# Exploring a nanobody interface with Stn1

The target is a CST complex subunit Stn1 N-terminal domain-containing protein from Phanerochaetaceae.

Target sequence: MSHNVNDFAQVVRIDALTTEHVSRKLRIVGRIRLYDAENALVCIADEQDTLLIDISLCLSGFRSFSWLREVNTPLMAIGYLERLDLPQHDDGDVPTLVLRALLIQEQRALDLNVWNRAIDAHKDAEPVSSAA

Starting nanobody: QVQLQESGGGLVQAGGSLRLSCAASGTLSKYRMAGWYRQAPGKEREFVATIILDFLTDYADSVKGRFTISRDNAKNTVYLQMNSLKPEDTAVYYCAVGKLKVVISRKSFEYWGQGTQVTVSS

Predicted structure:
Amino acid sequence: MSHNVNDFAQVVRIDALTTEHVSRKLRIVGRIRLYDAENALVCIADEQDTLLIDISLCLSGFRSFSWLREVNTPLMAIGYLERLDLPQHDDGDVPTLVLRALLIQEQRALDLNVWNRAIDAHKDAEPVSSAA
Amino acid sequence: QVQLQESGGGLVQAGGSLRLSCAASGTLSKYRMAGWYRQAPGKEREFVATIILDFLTDYADSVKGRFTISRDNAKNTVYLQMNSLKPEDTAVYYCAVGKLKVVISRKSFEYWGQGTQVTVSS
Repeated sequence: MSHNVNDFAQVVRIDALTTEHVSRKLRIVGRIRLYDAENALVCIADEQDTLLIDISLCLSGFRSFSWLREVNTPLMAIGYLERLDLPQHDDGDVPTLVLRALLIQEQRALDLNVWNRAIDAHKDAEPVSSAA
Repeated sequence: QVQLQESGGGLVQAGGSLRLSCAASGTLSKYRMAGWYRQAPGKEREFVATIILDFLTDYADSVKGRFTISRDNAKNTVYLQMNSLKPEDTAVYYCAVGKLKVVISRKSFEYWGQGTQVTVSS
């Protein structure tokens, strides 16, 4: 199955992400914790779980992303889990995996509690989970 | 494997400063996550600070602006500089490290120190 053509982004809560999602296009929502403009990295959180996002592909032209500095702002990202590609980053023995975003959107009106309840209701309706 | 040992705790007056150190018994540089947690008596262990990839730092709201996490991979040590201490900061402070996983959470920390007591008197 190709994840490039006709694939929809799979909605996944941060706490459910595993290495099994590496080949899948993902849609993930969280609240901004920090933004490192130098390395084009954003951390987003859902409760106690944090995900590191590489936004380098989203930074083009003269676009301003000042809202990335607004802590706790809801952010939606679509992308893939990929190896972190920083100029001076040494992976060492184990590759560092991050979400490499194809798209990020400020989601000011998003109620994360409502969003998460909808995801949880979907899992209850399909008890044959995506384990594997 | 790595073993972690915290030091630098003690008794200090409110408004004072302490610097906690966390010495690792092995090569620290392959553990891309390091953090500090604390636990007051009768309470659950709570997040204080984390450093990811040697430069991404995050702090609990209650300590932001007063505490600074850092690490020195050549010395195999993680630090927590604590300034403007308050009685509410009284706790056992635990250092933790882990390899960077897809999701960063308390469960991502694989190795924990034994803790060091910090007591802030009024």

The site has two main patches. The nanobody's CDR2 loop covers target leucines L34, L41, L52, L84 and L86, bordered by R33, D36 and N39. Its CDR3 loop pairs with the backbone of target T50 and meets target I14, L17, L81 and L97. CDR1 also reaches the target loop carrying H89 and D90.

Numbering is sequential along each chain and follows no antibody scheme. All structures and binding effects here are computed, not measured. Each trial modifies the running best, initially the starting nanobody.

## 1. What does L56M+L100F do?

Binder L56 rests against target L34, D36 and L52, and binder L100 against target T96.

Result: The calculation strongly disfavors the pair and finds no reliable binding pose. Flexible methionine or bulky phenylalanine may fit less well than leucine.

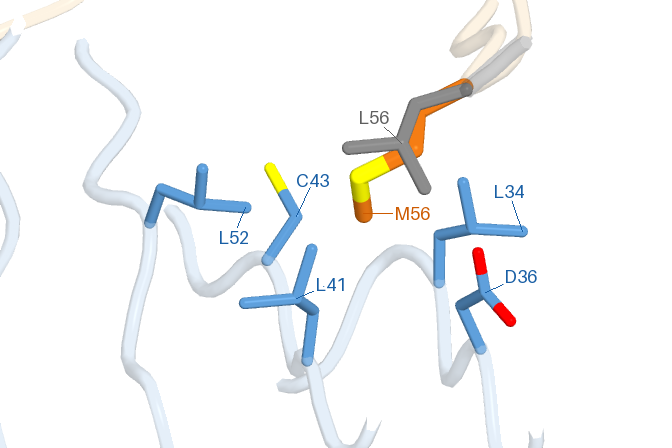
L56M, with the old side chain gray, the new one orange, and target L34, D36 and L52 among the blue residues. Here and below, any dashes link polar atoms that lie close in one sampled model; only those that persist from model to model count as bonds in the text.

## 2. How does D58Q+I104T fare?

Binder D58 forms a salt bridge with target R33 and touches L34. Binder I104 lies against target T50, their backbones hydrogen-bonded.

Result: These changes are predicted to be very harmful, leaving the nanobody's placement uncertain. Losing either the negative charge or some nonpolar surface could be responsible.

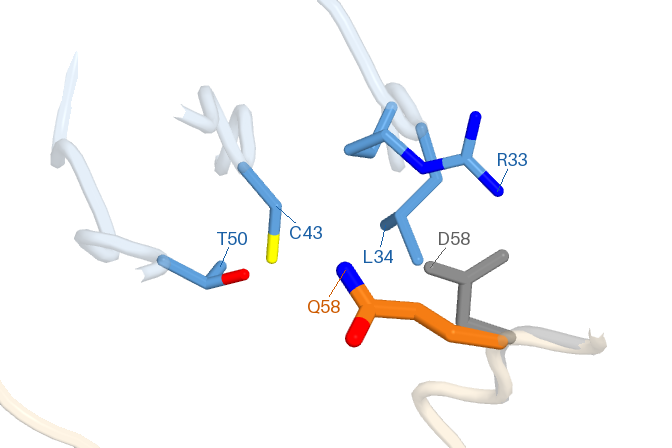
D58Q, overlaid on the earlier pose near target R33 and L34.

## 3. What about D58Y+V102W?

Aromatics replace binder D58, the partner of target R33, and binder V102, which nestles among target L17, L81 and L97.

Result: The variant is heavily disfavored, with no dependable pose. Tyrosine cannot keep the salt bridge, and tryptophan may be too large for valine's place.

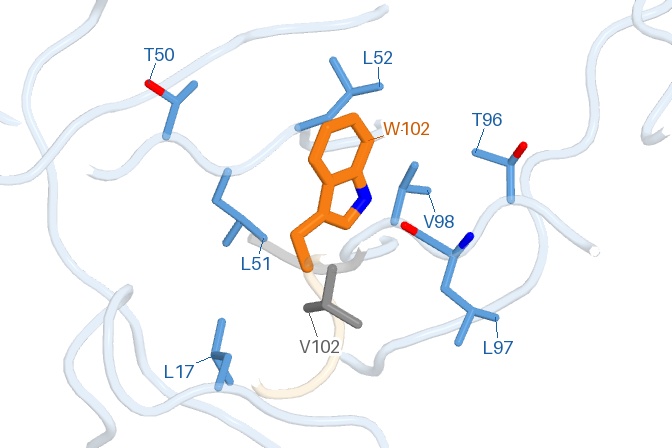
V102W, overlaid on the earlier pose near target L17 and L97.

## 4. What follows from K101V+R106E?

In CDR3, K101 only grazes target L97, while R106 has no consistent target contact.

Result: The pair is favored by the calculation and becomes the running best. V101 contacts target V94 and forms a backbone hydrogen bond with target L97, while E106 brushes target Q48. Binder L100 gains a backbone hydrogen bond to target T96, and binder R32 settles against target H89. Valine's preference for extended backbones may help align the loop, though its effect is not isolated.

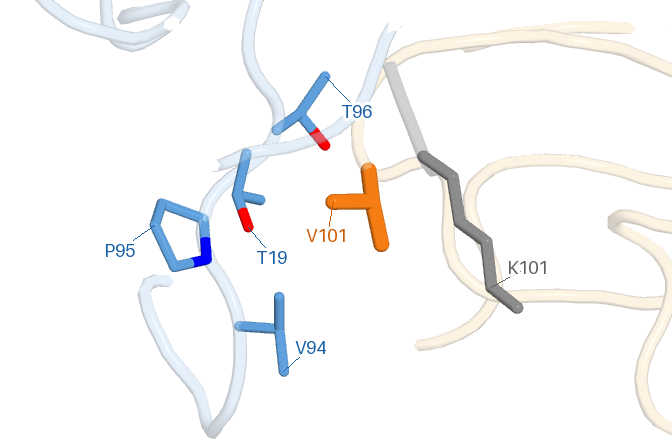
K101V beside target V94, P95 and T96.

## 5. What does V101K+E106Q do?

Lysine returns in place of binder V101, which engages target V94 and L97. Binder E106, lightly touching target Q48, becomes neutral.

Result: This is predicted to be harmful. Neither new residue holds a steady contact, and binder L100 loses its hydrogen bond to target T96. That fits a role for valine in backbone pairing, although position 106 also changes.

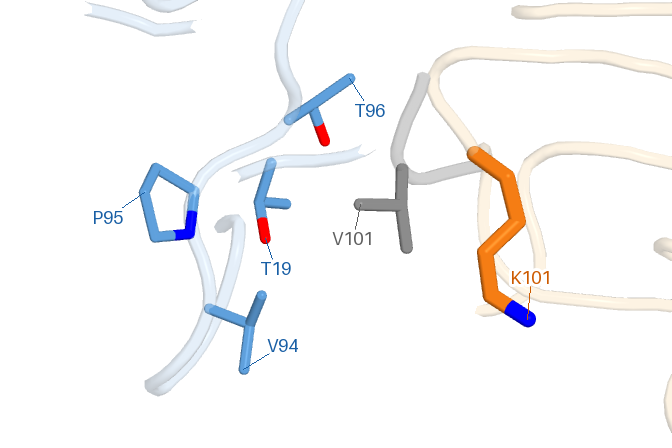
V101K beside target V94, P95 and T96.

## 6. How does L53W+I104N compare?

Binder L53 touches target L84, and binder I104 pairs with target T50.

Result: The calculation rates this far below the running best and cannot place it confidently. Tryptophan may crowd the leucine patch, or asparagine may support strand pairing poorly.

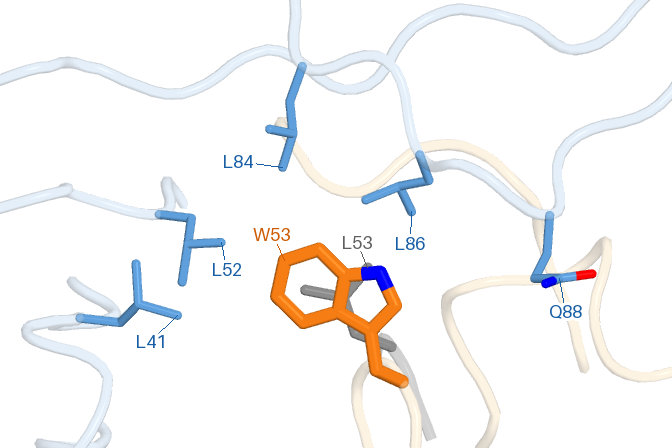
L53W near target L52, L84 and L86.

## 7. What happens with I52N+L53A?

In CDR2, I52 has no persistent target contact, while its neighbor L53 meets target L84.

Result: A large penalty is predicted, and no convincing pose emerges. Both changes remove hydrophobic bulk, which may support the loop's shape as well as its contacts.

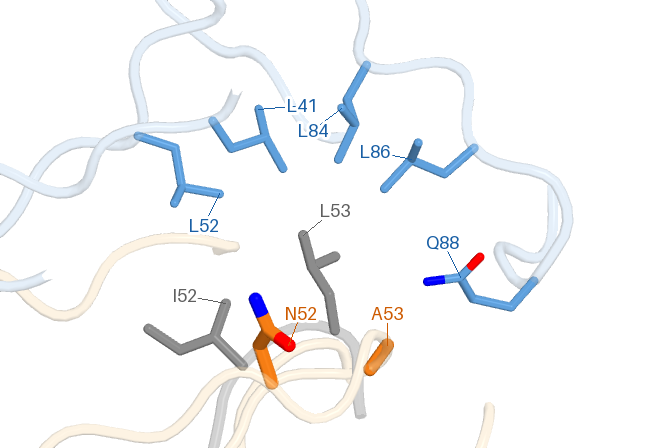
I52N+L53A, overlaid on the earlier pose near target L52, L84 and L86.

## 8. What about R32M+D58M?

Binder R32 leans on and hydrogen-bonds to target H89. Binder D58 contacts target L34 and pairs its charge with target R33.

Result: The two methionines are strongly disfavored, and the binding geometry is uncertain. Their inability to replace those polar interactions is a plausible cause.

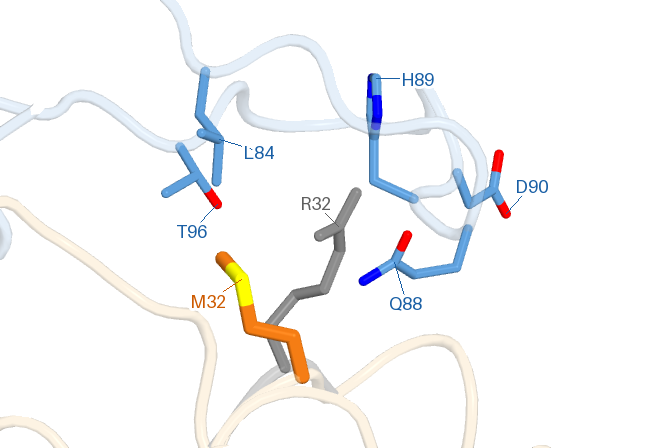
R32M, overlaid on the earlier pose near target H89 and D90.

## 9. How does I52Y+F55K fare?

Binder I52 lacks a steady target partner, whereas binder F55 lies against target D36, N39, L41 and L86.

Result: The combination is predicted to be very harmful, with no trustworthy pose. Despite the nearby aspartate, lysine may poorly replace a ring covering leucines. The tyrosine could also contribute.

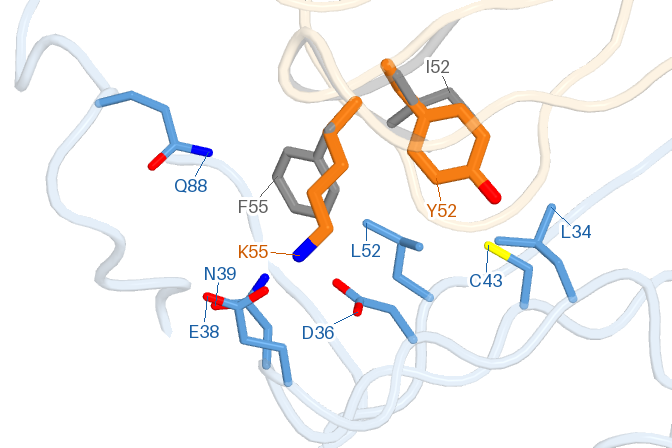
I52Y+F55K, overlaid on the earlier pose near target D36, N39 and L52.

## 10. What does M33L+T57L do?

M33, in CDR1, makes no consistent target contact. T57, in CDR2, just brushes target L34.

Result: Predicted to be helpful, both changes join the running best. Binder L33 still has no steady contact, and L57 still only brushes target L34, so the contacts do not explain the gain.

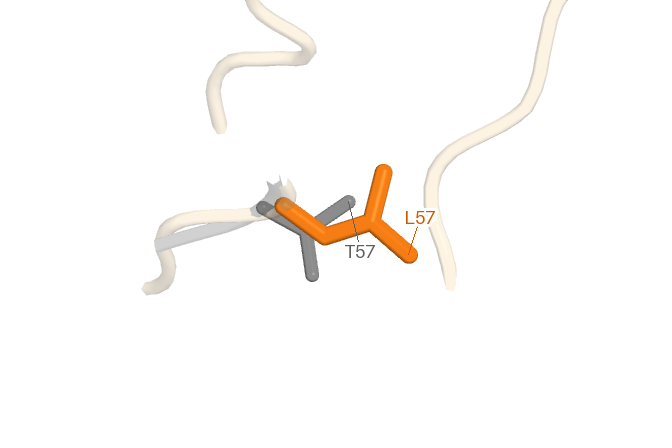
T57L, with no target residue close enough to draw.

## 11. What follows from F55T+V101S?

Binder F55 now contacts target N39, L41 and L86. Binder V101 shares a backbone hydrogen bond with target L97.

Result: The calculation disfavors this pair. T55 hydrogen-bonds to target D36, but S101 merely grazes target L97. Binder L53 shifts from target L84 to L86, binder L56 leaves target L52, and binder L100 loses its hydrogen bond to target T96. The new polar contact apparently cannot offset the lost packing and backbone pairing.

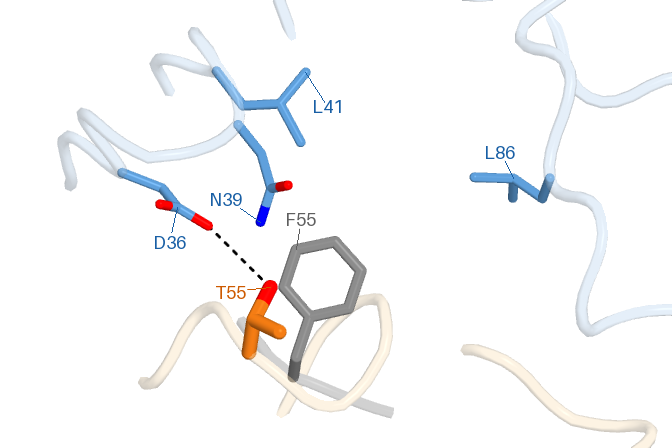
F55T among target D36, N39, L41 and L86.

## 12. How does L57E+K99H compare?

Both binder residues make only glancing contacts, L57 with target L34 and K99 with target D93 and V94.

Result: The changes are predicted to be harmless but bring no clear gain, so the running best stays. E57 still grazes target L34, and H99 rests on target V94. Binder R32 trades packing on target H89 for a hydrogen bond to T96, while binder L53 and F55 pick up target L52 and H89, respectively. The changed positions may be peripheral enough to tolerate different chemistry.

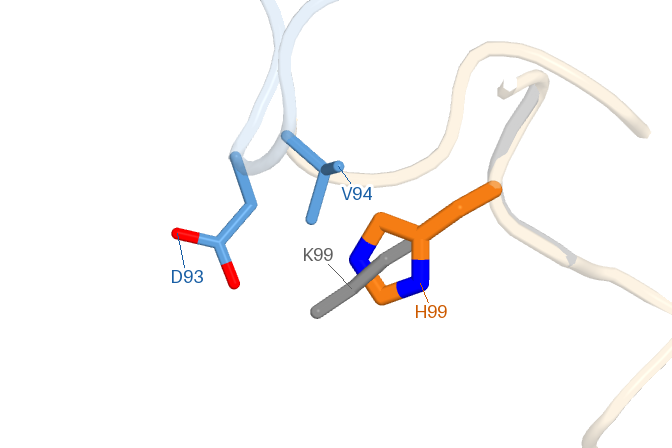
K99H beside target D93 and V94.

## 13. What happens with V101W+I104N?

Binder V101 and I104 hydrogen-bond through their backbones to target L97 and T50, respectively.

Result: This variant is strongly disfavored and has no reliable pose. Both original side chains branch near the backbone and favor strands, so replacing them may disrupt the pairing.

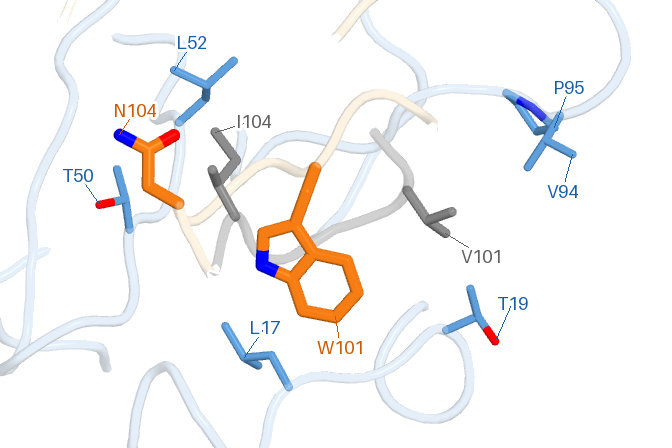
V101W+I104N, overlaid on the earlier pose near target T50, V94 and P95.

## 14. What about I52V+L56F?

Binder I52 now lightly touches target L52, while binder L56 sits against target L34, D36 and L52.

Result: The prediction is that the pair is harmful. V52 keeps the light touch, and F56 keeps leucine's contacts while adding target L41 and C43. Target L17 exchanges binder V103 for V102, and the nanobody's framework residue D61 loses a salt bridge to target R33. The larger ring may gain local contact by shifting the wider interface.

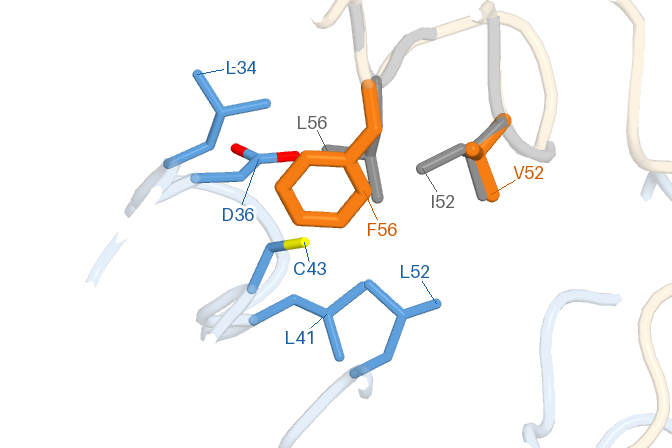
I52V+L56F near target L34, D36, L41, C43 and L52.

## 15. How does L53Y+V102A fare?

Binder L53 contacts target L84, and binder V102 contacts target L81 and L97.

Result: The calculation heavily disfavors the changes and leaves the pose unresolved. Tyrosine may be too bulky for its spot, or alanine too small to reach the leucines.

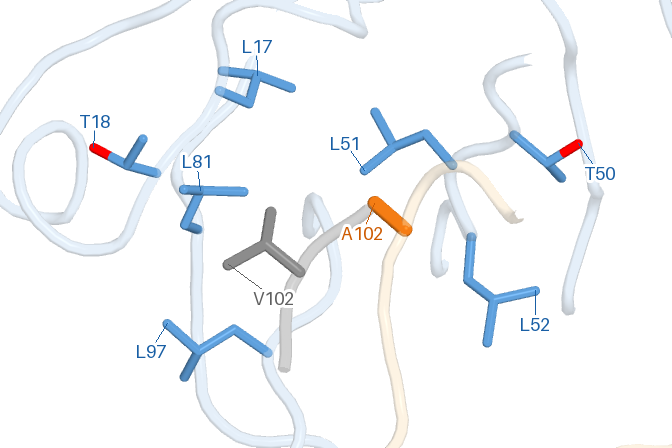
V102A, overlaid on the earlier pose near target L17, L81 and L97.

## 16. What does F55Y+V103G do?

Binder F55 covers target N39, L41 and L86, while binder V103 meets target I14, L17 and D49.

Result: Together they are disfavored. Y55 rests against target D36 and hydrogen-bonds to it and N39, but G103 only skims target T50 and L51. Binder V102 gains target L17, while binder R32 and L56 lose packing on target H89 and L52, respectively. Again, added hydrogen bonds seem not to repay lost packing, and glycine may loosen CDR3.

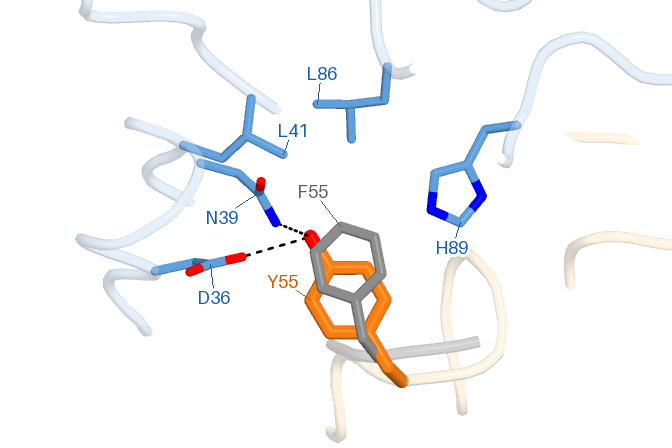
F55Y among target D36, N39, L41 and L86.

## 17. What follows from F55P+D58G?

Both changes fall in CDR2, where F55 touches target N39, L41 and L86, and D58 touches target L34 and bridges to R33.

Result: They are predicted to be very harmful, and no credible pose remains. Besides removing a ring and a charge, proline and glycine could reshape the loop.

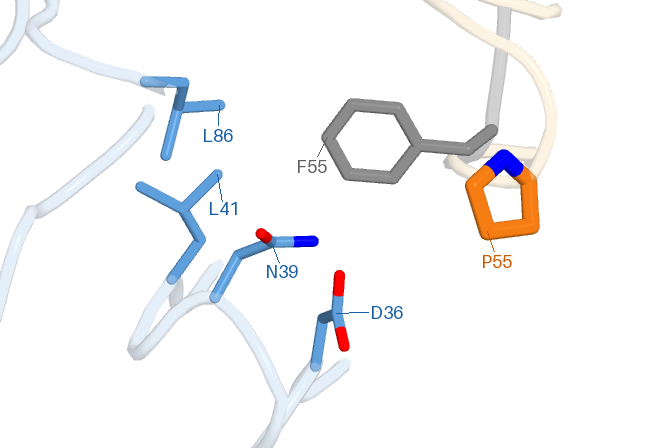
F55P, overlaid on the earlier pose near target N39, L41 and L86.

## 18. How does R32Y+V101L compare?

Binder R32 lies against target H89 and hydrogen-bonds to the backbone of target D90. Binder V101 pairs with target L97.

Result: The pair is sharply disfavored, its placement uncertain. Tyrosine may suit the acidic target loop less than arginine does, or leucine may support an extended backbone less than valine does.

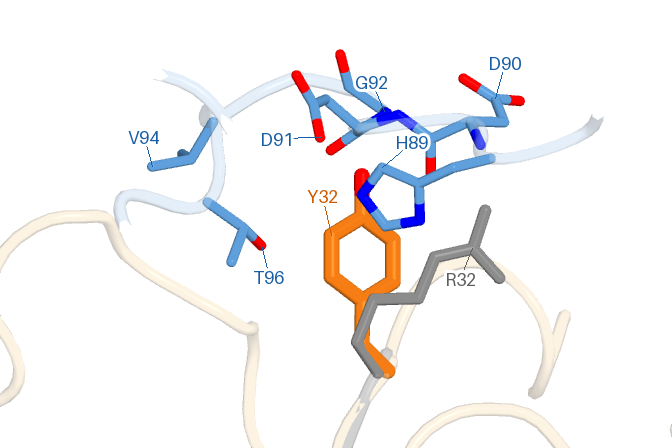
R32Y, overlaid on the earlier pose near target H89, D90 and D91.

## The final design and what the target wants

The overall best comes from trial 10 and carries M33L+T57L+K101V+R106E. The calculation strongly favors it over the start and predicts its interface with confidence.

Final sequence: QVQLQESGGGLVQAGGSLRLSCAASGTLSKYRLAGWYRQAPGKEREFVATIILDFLLDYADSVKGRFTISRDNAKNTVYLQMNSLKPEDTAVYYCAVGKLVVVISEKSFEYWGQGTQVTVSS

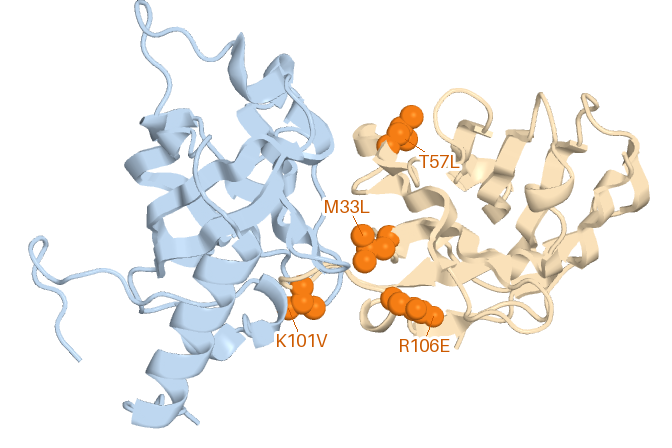
The final complex, with the target pale blue, the binder pale orange and side chains that differ from the start as orange spheres.

Every trial changes two residues, so preferences at single positions are inferences.

In CDR2, the predictions favor leucine-sized hydrophobes at 53 and 56 and phenylalanine at 55, covering the target's leucines. Around that patch they favor complementary charges: binder D58 and D61 beside target R33, which also hydrogen-bonds to the backbone of binder Y59, and binder R32 at the acidic loop around target H89 and D90.

In CDR3, they favor the nonpolar run of L100, V101, V102, V103 and I104. Positions 100, 101 and 104 make backbone hydrogen bonds to target T96, L97 and T50, while the valines at 102 and 103 cover target L81, L97, I14 and L17. Binder positions 57 and 99 appear more permissive, and binder L33 and E106 have no clear interface role.

The predictions argue against large aromatics in place of the interface leucines and valines, against shrinking those residues or making them polar, and against neutralizing binder R32 or D58. A new side-chain hydrogen bond is not favored here when it comes with lost hydrophobic packing.